Nanobody mutations at the surface of electron transfer flavoprotein subunit beta

The surface this nanobody covers on bacterial electron transfer flavoprotein subunit beta takes in a charged helix, a strand with a nearby loop, and a hydrophobic patch on a second helix. Every structure and binding outcome here is computed, and none is measured.

Target sequence: MKIAVCIKQVPDSETRIKMSGPTTELDQTGFTRVLNPYDAYAVEEAVKIKEAGGDVEIVAVTIGPETVKETLKKDCLAVGCDRALLIDDPALQGADEAAIATVLAAVLQKDSFDLILCGIKSIDDDSGQVGIMVAEKLGLPHVSTITHLELGDGTLTAHREIEGGKEIVTASLPALLTCQKGLNEPRLPSLPNIMKANMKPIETMTCADLGLEVPAAKTKIKMYHPPAARGACKLVENDDPAAAARELARLLNEEAKVI

Starting nanobody: QVQLQESGGGLVQAGGSLRLSCAVSGITFNELWLYWYRQAPGKQRELVAIIDPSDDTGYADSAKGRFTISRDNTKNTVYLQMDNLKPEDTAVYYCNAYKNRRQYWGQGTQVTVSS

Backbone model:
């Protein structure tokens, strides 16, 4: 079994925002960058699958500059990923989600992955579109917002978080899953594993190595201001709990018949 | 504001010793994973040594038996004792602190070993 874990490095939530040059441009020179917290659930889930037994290879995949290699080593390879693929191409600076998804899909097509795991979203971009776009470009079934995963012989069963509830989904491998908080508890690496991670391969490639021309992305320009304190808003509930309960009962019946 | 400041670099003859220091401020020191890296001209940055919050240590093969990482939680300082220095140890040495998937880097200190 071969598992891909797509990860992103994001600005630390404690980074102070500065403007450089024109007021429409973010100053990134003072940013501390971290692994997107949702991607840690994807890494841990892949490692749990590998520890459950069988012949499992875990490949961490990311787009970013060479400086991201230390995040790959400490947060992915030292946790249990076997190797990493880094797409480092200056043409991808400021790329939109569609361009990122195109590049990730091209990387993932170079190999036969049985499972692709991503975080549900990034903390610096709340859209959550990249994982779904990658699944669409690969022609794969996808299950979003998973909080539980079980693998069978060529199949999976996942619990997914939906507005107002939870559903149980079955799908065939290969598939793409987006991982929600609560799926697992991401581990800290041990010192021996950190030392071993230095020896694990990181392959660096460009868009040209993937046979891609990067489309010019139209970046939406926004004026950035220091954030003001604001209270949280409450969202409305689902519109029909009885319909959700009937759908859950139907799915449980279908699953029992298959057994 | 987290700051790392290295000191103790300089010029030394082969076979000599140096002790590098990295003072850390703006973060709880005793919870940090602390690293020494080095980068020689034209080469990639490489790991030299690690000390974890439990004072367990790890060394790159090039450093084993010659270098010792240690820390003093009362001074918020991590050290690299470098003994039996060789010309190939010539590099800029960087301190790194890691906690909660956050990495903090010092500016580096030059170590030059003459033959």
């Amino acid at each position: 079994m071969k598992i891909a874990v797509c990860i992103k490095q994001v600005p630390d939530s404690e980074t102070r925002i500065k403007m450089s040059g024109p007021t429409t441009e973010l100053d990134q020179t003072g940013f501390t960058r971290v692994l997107n917290p949702y991607d840690a659930y994807a890494v841990e889930e892949a490692v749990k699958i590998k520890e459950a037994g069988g012949d499992v290879e875990i490949v961490a995949v990311t787009i970013g500059p060479e400086t991201v290699k230390e995040t790959l080593k400490k947060d992915c390879l030292a946790v249990g990923c076997d190797r990493a693929l880094l797409i480092d191409d200056p043409a991808l600076q400021g790329a939109d989600e569609a361009a990122i998804a195109t590049v990730l899909a091209a990387v993932l097509q170079k190999d036969s992955f049985d499972l692709i795991l991503c975080g549900i979203k990034s903390i610096d971009d709340d859209s959550g579109q990249v994982g779904i776009m990658v699944a669409e470009k690969l022609g794969l079934p996808h299950v979003s917002t998973i909080t539980h995963l079980e693998l069978g012989d060529g199949t999976l069963t996942a619990h997914r978080e939906i507005e107002g509830g939870k559903e149980i989904v079955t799908a065939s491998l290969p598939a793409l899953l987006t991982c929600q908080k609560g799926l697992n508890e991401p581990r800290l690496p041990s010192l021996p594993n950190i030392m071993k991670a230095n020896m694990k391969p990181i392959e660096t490639m460009t868009c040209a190595d993937l046979g891609l021309e990067v489309p010019a992305a139209k970046t939406k320009i926004k004026m950035y201001h220091p954030p003001a304190a604001r209270g949280a808003c409450k969202l409305v509930e689902n519109d029909d709990p009885a319909a959700a309960a009937r759908e859950l009962a139907r799915l449980l019946n279908e699953e029992a018949k298959v057994i | 504001q987290v700051q790392l400041q290295e000191s103790g670099g300089g010029l030394v003859q082969a076979g000599g010793s140096l002790r590098l220091s990295c003072a850390v401020s703006g973060i709880t020191f005793n919870e940090l994973w602390l690293y020494w890296y080095r980068q020689a001209p034209g080469k990639q940055r490489e790991l030299v040594a690690i000390i974890d919050p439990s004072d367990d240590t790890g060394y790159a093969d090039s450093a084993k038996g010659r270098f010792t990482i240690s820390r003093d939680n009362t001074k918020n300082t991590v050290y690299l004792q470098m003994d039996n220095l060789k010309p190939e140890d010539t590099a800029v040495y960087y301190c790194n602190a890691y906690k909660n998937r956050r990495q903090y880097w010092g500016q580096g200190t030059q170590v030059t070993v003459s033959s």

Residues are numbered sequentially along each chain, without an antibody numbering scheme. Each mutant is made from the running best and compared with it, beginning with the starting nanobody.

Does R101K, in the binder's CDR3, strengthen its hold on the target?

Prediction: No, binding gets much weaker. R101 rests against target L35 and D75, whereas the lysine mutant cannot be placed reliably. Lysine keeps the positive charge, so charge alone seems insufficient, and arginine's flat guanidinium group may matter.

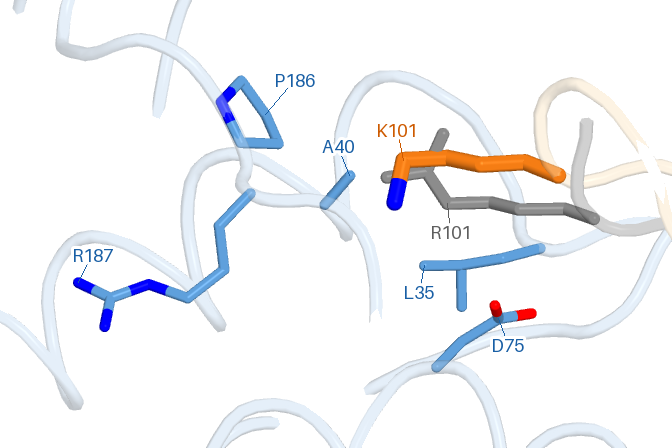
R101K near target L35, A40 and D75, with the old side chain gray, the new one orange and target residues blue. These views use one predicted model apiece and draw its polar contacts as dashes; the discussion ignores those that don't recur across predictions.

What's R101Y likely to do to binding?

Prediction: Likely enhance it. Tyrosine keeps the contacts with target L35 and D75 and adds A40. Its ring plausibly suits the nonpolar leucine and alanine, while its hydroxyl tolerates polar surroundings. R101Y joins the running best.

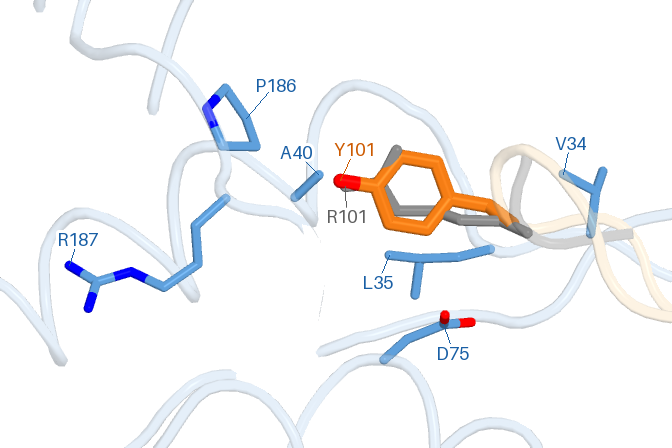
R101Y beside target L35, A40 and D75.

How would Y101G change the binder's engagement with the target?

Prediction: It weakens engagement greatly. Glycine has no side chain to lay against target L35, A40 and D75, and no dependable binding arrangement emerges. Lost packing and a more flexible CDR3 could both contribute, and Y101 stays.

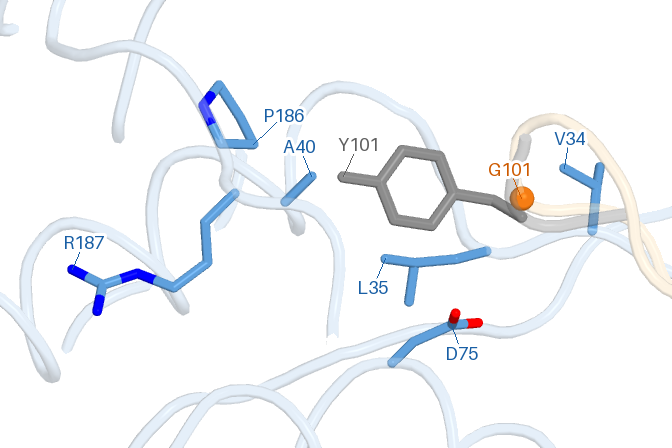
Y101G laid onto the earlier design's pose, near target L35, A40 and D75.

Does Y59D, in CDR2, tighten the binder's grip?

Prediction: No, binding stays roughly where it was. Tyrosine and aspartate alike only graze target M195, so there is probably little interaction to lose at this edge. The mutation is not kept.

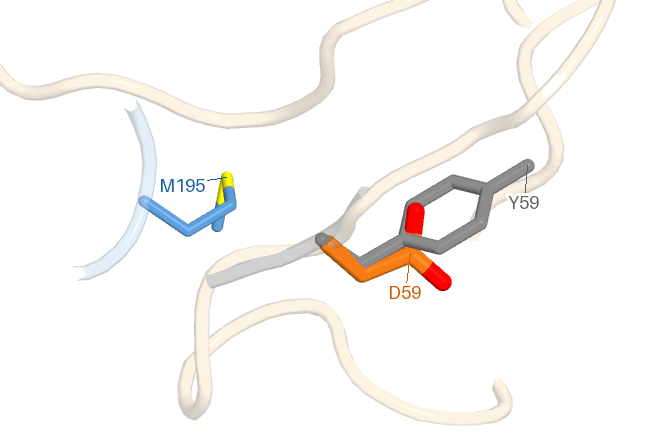
Y59D beside target M195.

What's N96W, in CDR3, likely to do to binding?

Prediction: Likely diminish it sharply. N96 hydrogen-bonds to target K74, and with tryptophan the binder's placement becomes uncertain. The bulky indole lacks the oxygen that accepts this bond and may also crowd the lysine. N96 remains.

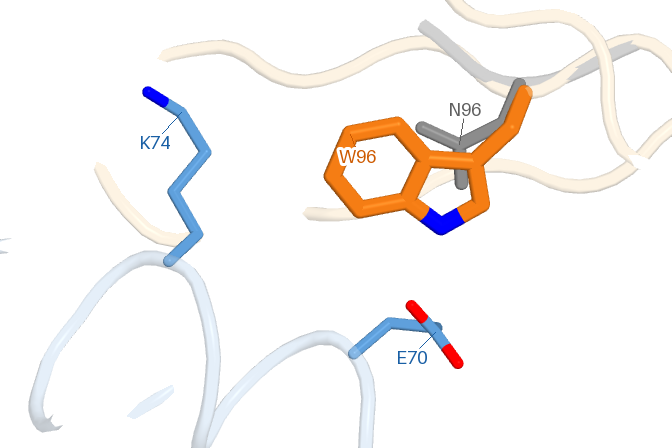
N96W with target E70 and K74.

How would Y101W alter engagement with the target?

Prediction: It weakens engagement. Tryptophan retains the contacts with target L35, A40 and D75 and reaches P186, while binder W33 picks up target S190. These added contacts do not explain the loss, though the larger ring may fit less comfortably. Tyrosine is retained.

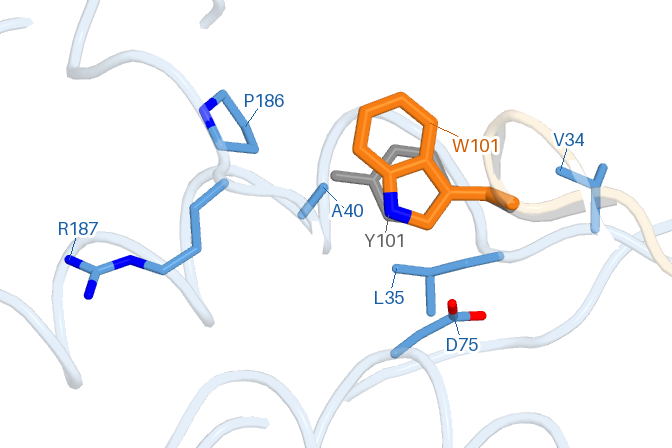
Y101W among target L35, A40, D75 and P186.

Does Y101H strengthen how the binder holds onto the target?

Prediction: No, binding gets weaker. Histidine still meets target L35, A40 and D75, and adds a hydrogen bond to D75 and a backbone-to-backbone one with L35. Perhaps these fail to repay the cost of burying a smaller, more polar ring. The running best keeps Y101.

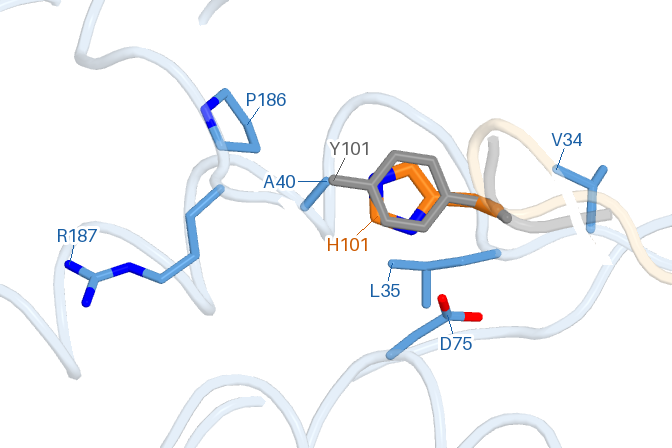
Y101H next to target L35, A40 and D75.

What's the likely effect of Y59W, in CDR2, on binding?

Prediction: It likely diminishes binding. Tryptophan, like tyrosine, hardly reaches target M195, and elsewhere binder W33 gains a contact with target S190. The contacts offer no clear reason for the decline, and Y59 stays.

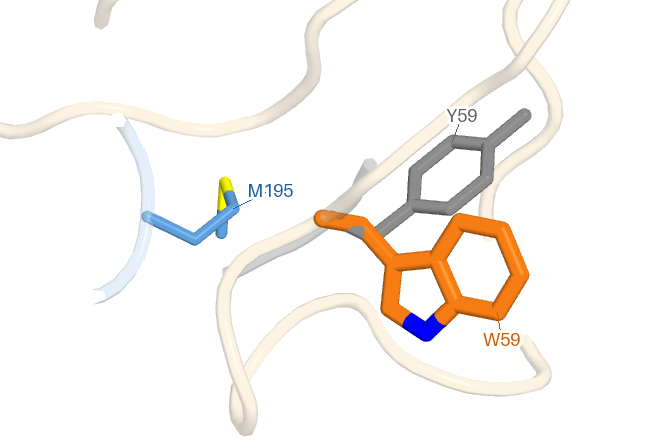
Y59W near target M195.

How would Y101M change the binder's engagement?

Prediction: It weakens engagement severely. Tyrosine's seat on target L35, A40 and D75 gives way to a complex with no well-defined arrangement. Methionine is nonpolar but flexible, which suggests that hydrophobicity cannot replace a flat, rigid shape here. The mutant is set aside.

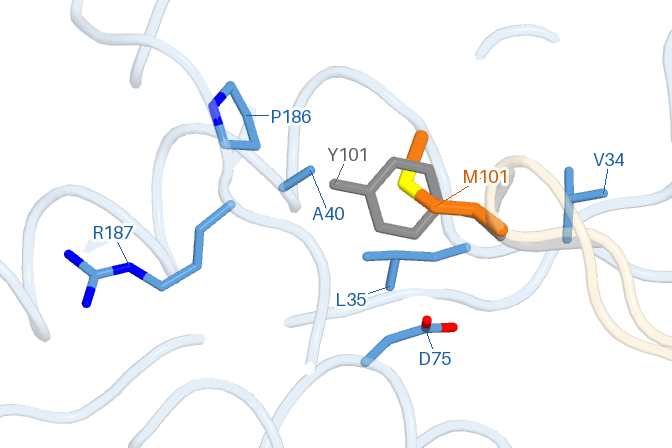
Y101M with target L35, A40 and D75.

Does Y35F, in the binder's CDR1, strengthen its hold?

Prediction: Yes, it strengthens binding. Without its hydroxyl, the ring still lies against target K74 and now meets I194 too. Binder W33 gains target S190, while binder I50 loses target L191. A wholly nonpolar ring probably sits better between an isoleucine and a lysine's hydrocarbon stem. Y35F is carried forward with R101Y.

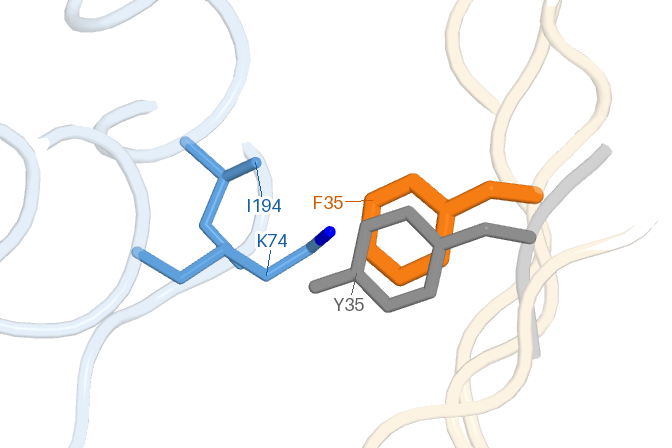
Y35F with target K74 and I194.

What's Y101K likely to do to binding?

Prediction: Likely diminish it greatly. The binder adopts a different pose, in which lysine finds no lasting partner to replace target L35, A40 and D75. As with R101K, a flexible charged chain seems a poor match, despite the aspartate at the original site. Y101 is kept.

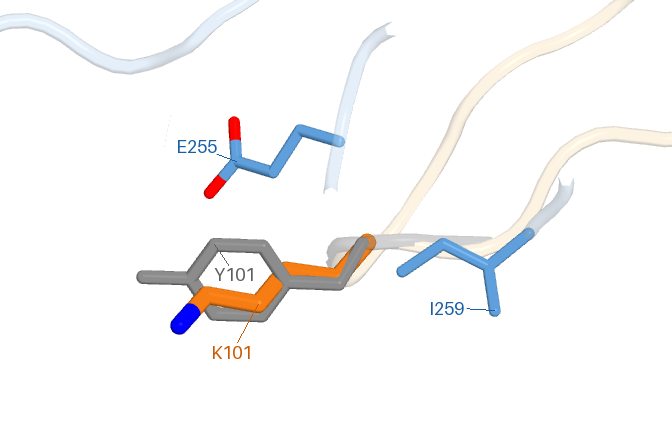
Y101K with the earlier binder laid onto the mutant's pose, showing target E255 and I259.

How would W33L, in CDR1, change engagement with the target?

Prediction: It strengthens engagement. Tryptophan presses on target S190, L191 and I194, whereas leucine only brushes P189 and I194. Elsewhere, binder I50 regains target L191, binder Y98 reaches target P189, and binder Y101 reaches target L188. The smaller side chain may let its neighbors settle closer. W33L joins Y35F and R101Y in the running best.

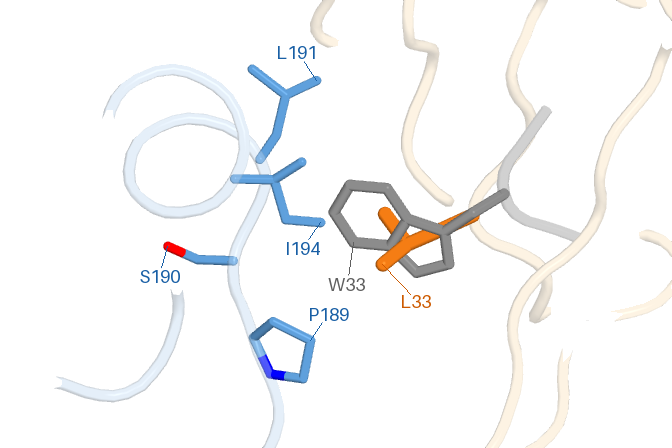
W33L beside target P189, S190, L191 and I194.

Does Y98W, in CDR3, give the binder a firmer hold?

Prediction: No, binding gets far weaker. Y98 lies against target K74, D75 and P189 and hydrogen-bonds to D75. Tryptophan keeps a hydrogen bond to that aspartate but trades packing against it for target L188. The bulkier ring may fit the charged helix less well, so Y98 remains.

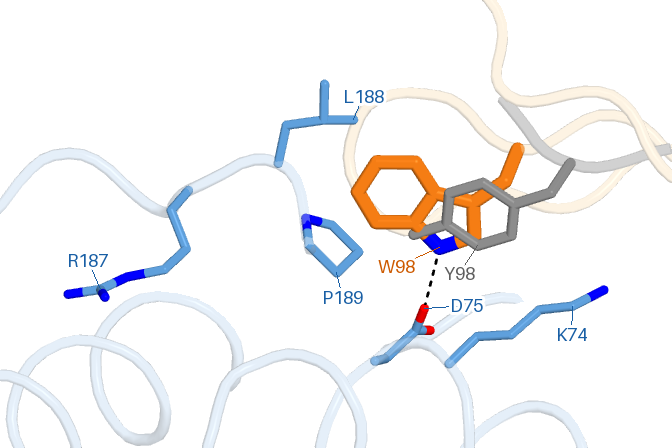
Y98W among target K74, D75, L188 and P189.

What's Y98H likely to do to binding?

Prediction: Likely diminish it sharply. Histidine preserves the contacts with target K74 and P189 and a hydrogen bond to D75, but it too loses the packing against D75. Together, the two mutants suggest that tyrosine's shape and reach matter beyond the hydrogen bond alone. The running best is unchanged.

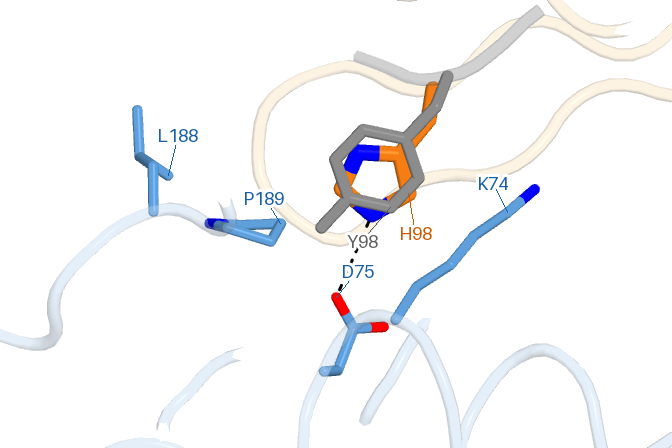
Y98H near target K74, D75 and P189.

How would I51L, in CDR2, affect the binder's engagement?

Prediction: It leaves engagement about the same. Both isomers make only glancing contact with target L191, so moving the side chain's branch point probably changes little at the interface. I51 is retained.

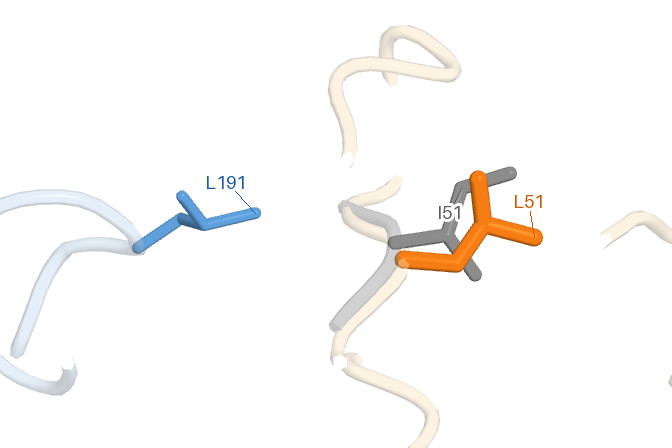
I51L beside target L191.

Does G58S, in CDR2, strengthen the binder's hold on the target?

Prediction: No, binding gets weaker. Glycine scarcely meets target L191 and M195, while serine rests against both. The added contact may put a polar hydroxyl in unfavorable nonpolar surroundings, or the backbone may prefer glycine. G58 stays.

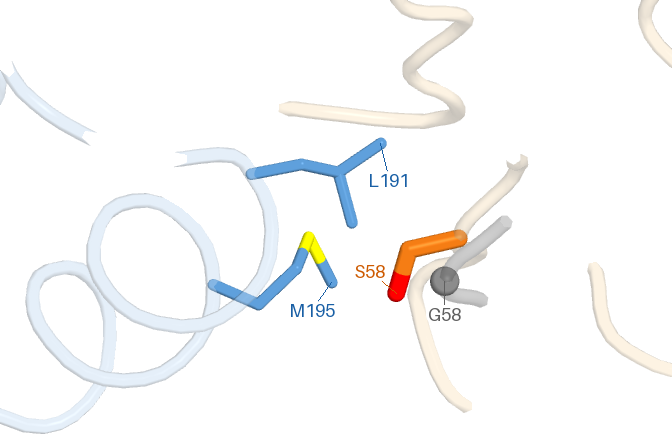
G58S with target L191 and M195.

The best design overall carries W33L, Y35F and R101Y. It is predicted to bind far better than the starting nanobody, and its interface is modelled with confidence.

Final nanobody: QVQLQESGGGLVQAGGSLRLSCAVSGITFNELLLFWYRQAPGKQRELVAIIDPSDDTGYADSAKGRFTISRDNTKNTVYLQMDNLKPEDTAVYYCNAYKNYRQYWGQGTQVTVSS

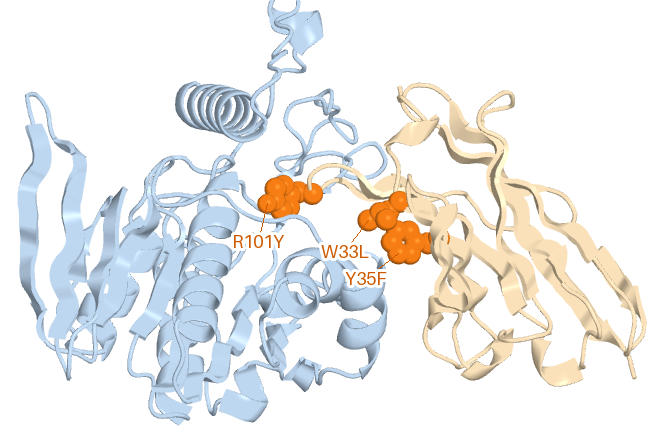
The whole final complex, with the target pale blue, the binder pale orange and the side chains changed by W33L, Y35F and R101Y as orange spheres.

Against this target, the predictions favor two CDR3 tyrosines around target D75. Binder Y101 also covers target L35, A40 and L188, and is preferred to arginine, tryptophan and histidine, and strongly preferred to glycine, methionine and lysine. Binder Y98 both hydrogen-bonds to the aspartate and packs against it, a combination that neither tryptophan nor histidine reproduces.

On the same helix, target E70 and K74 are held by modelled hydrogen bonds from binder Y37 and Q103, with binder N96 bonding to the lysine and W105 resting on the glutamate. Binder R102 adds a salt bridge to target D12. Of these positions only 96 is varied, and there the small polar asparagine is strongly favored over tryptophan. The case for the others rests on contacts alone.

Near the hydrophobic patch of target L191, I194 and M195, the predictions favor nonpolar side chains of moderate size: phenylalanine at binder position 35 and leucine at 33, alongside the unchanged I50, with glycine left at 58. The mutations tried at binder positions 51 and 59 offer no predicted gain. The things to avoid are tryptophan at 33, 59, 96, 98 or 101, a hydroxyl at 35 or 58, and giving up the tyrosine at 98 or 101, even when the replacement appears to make extra contacts.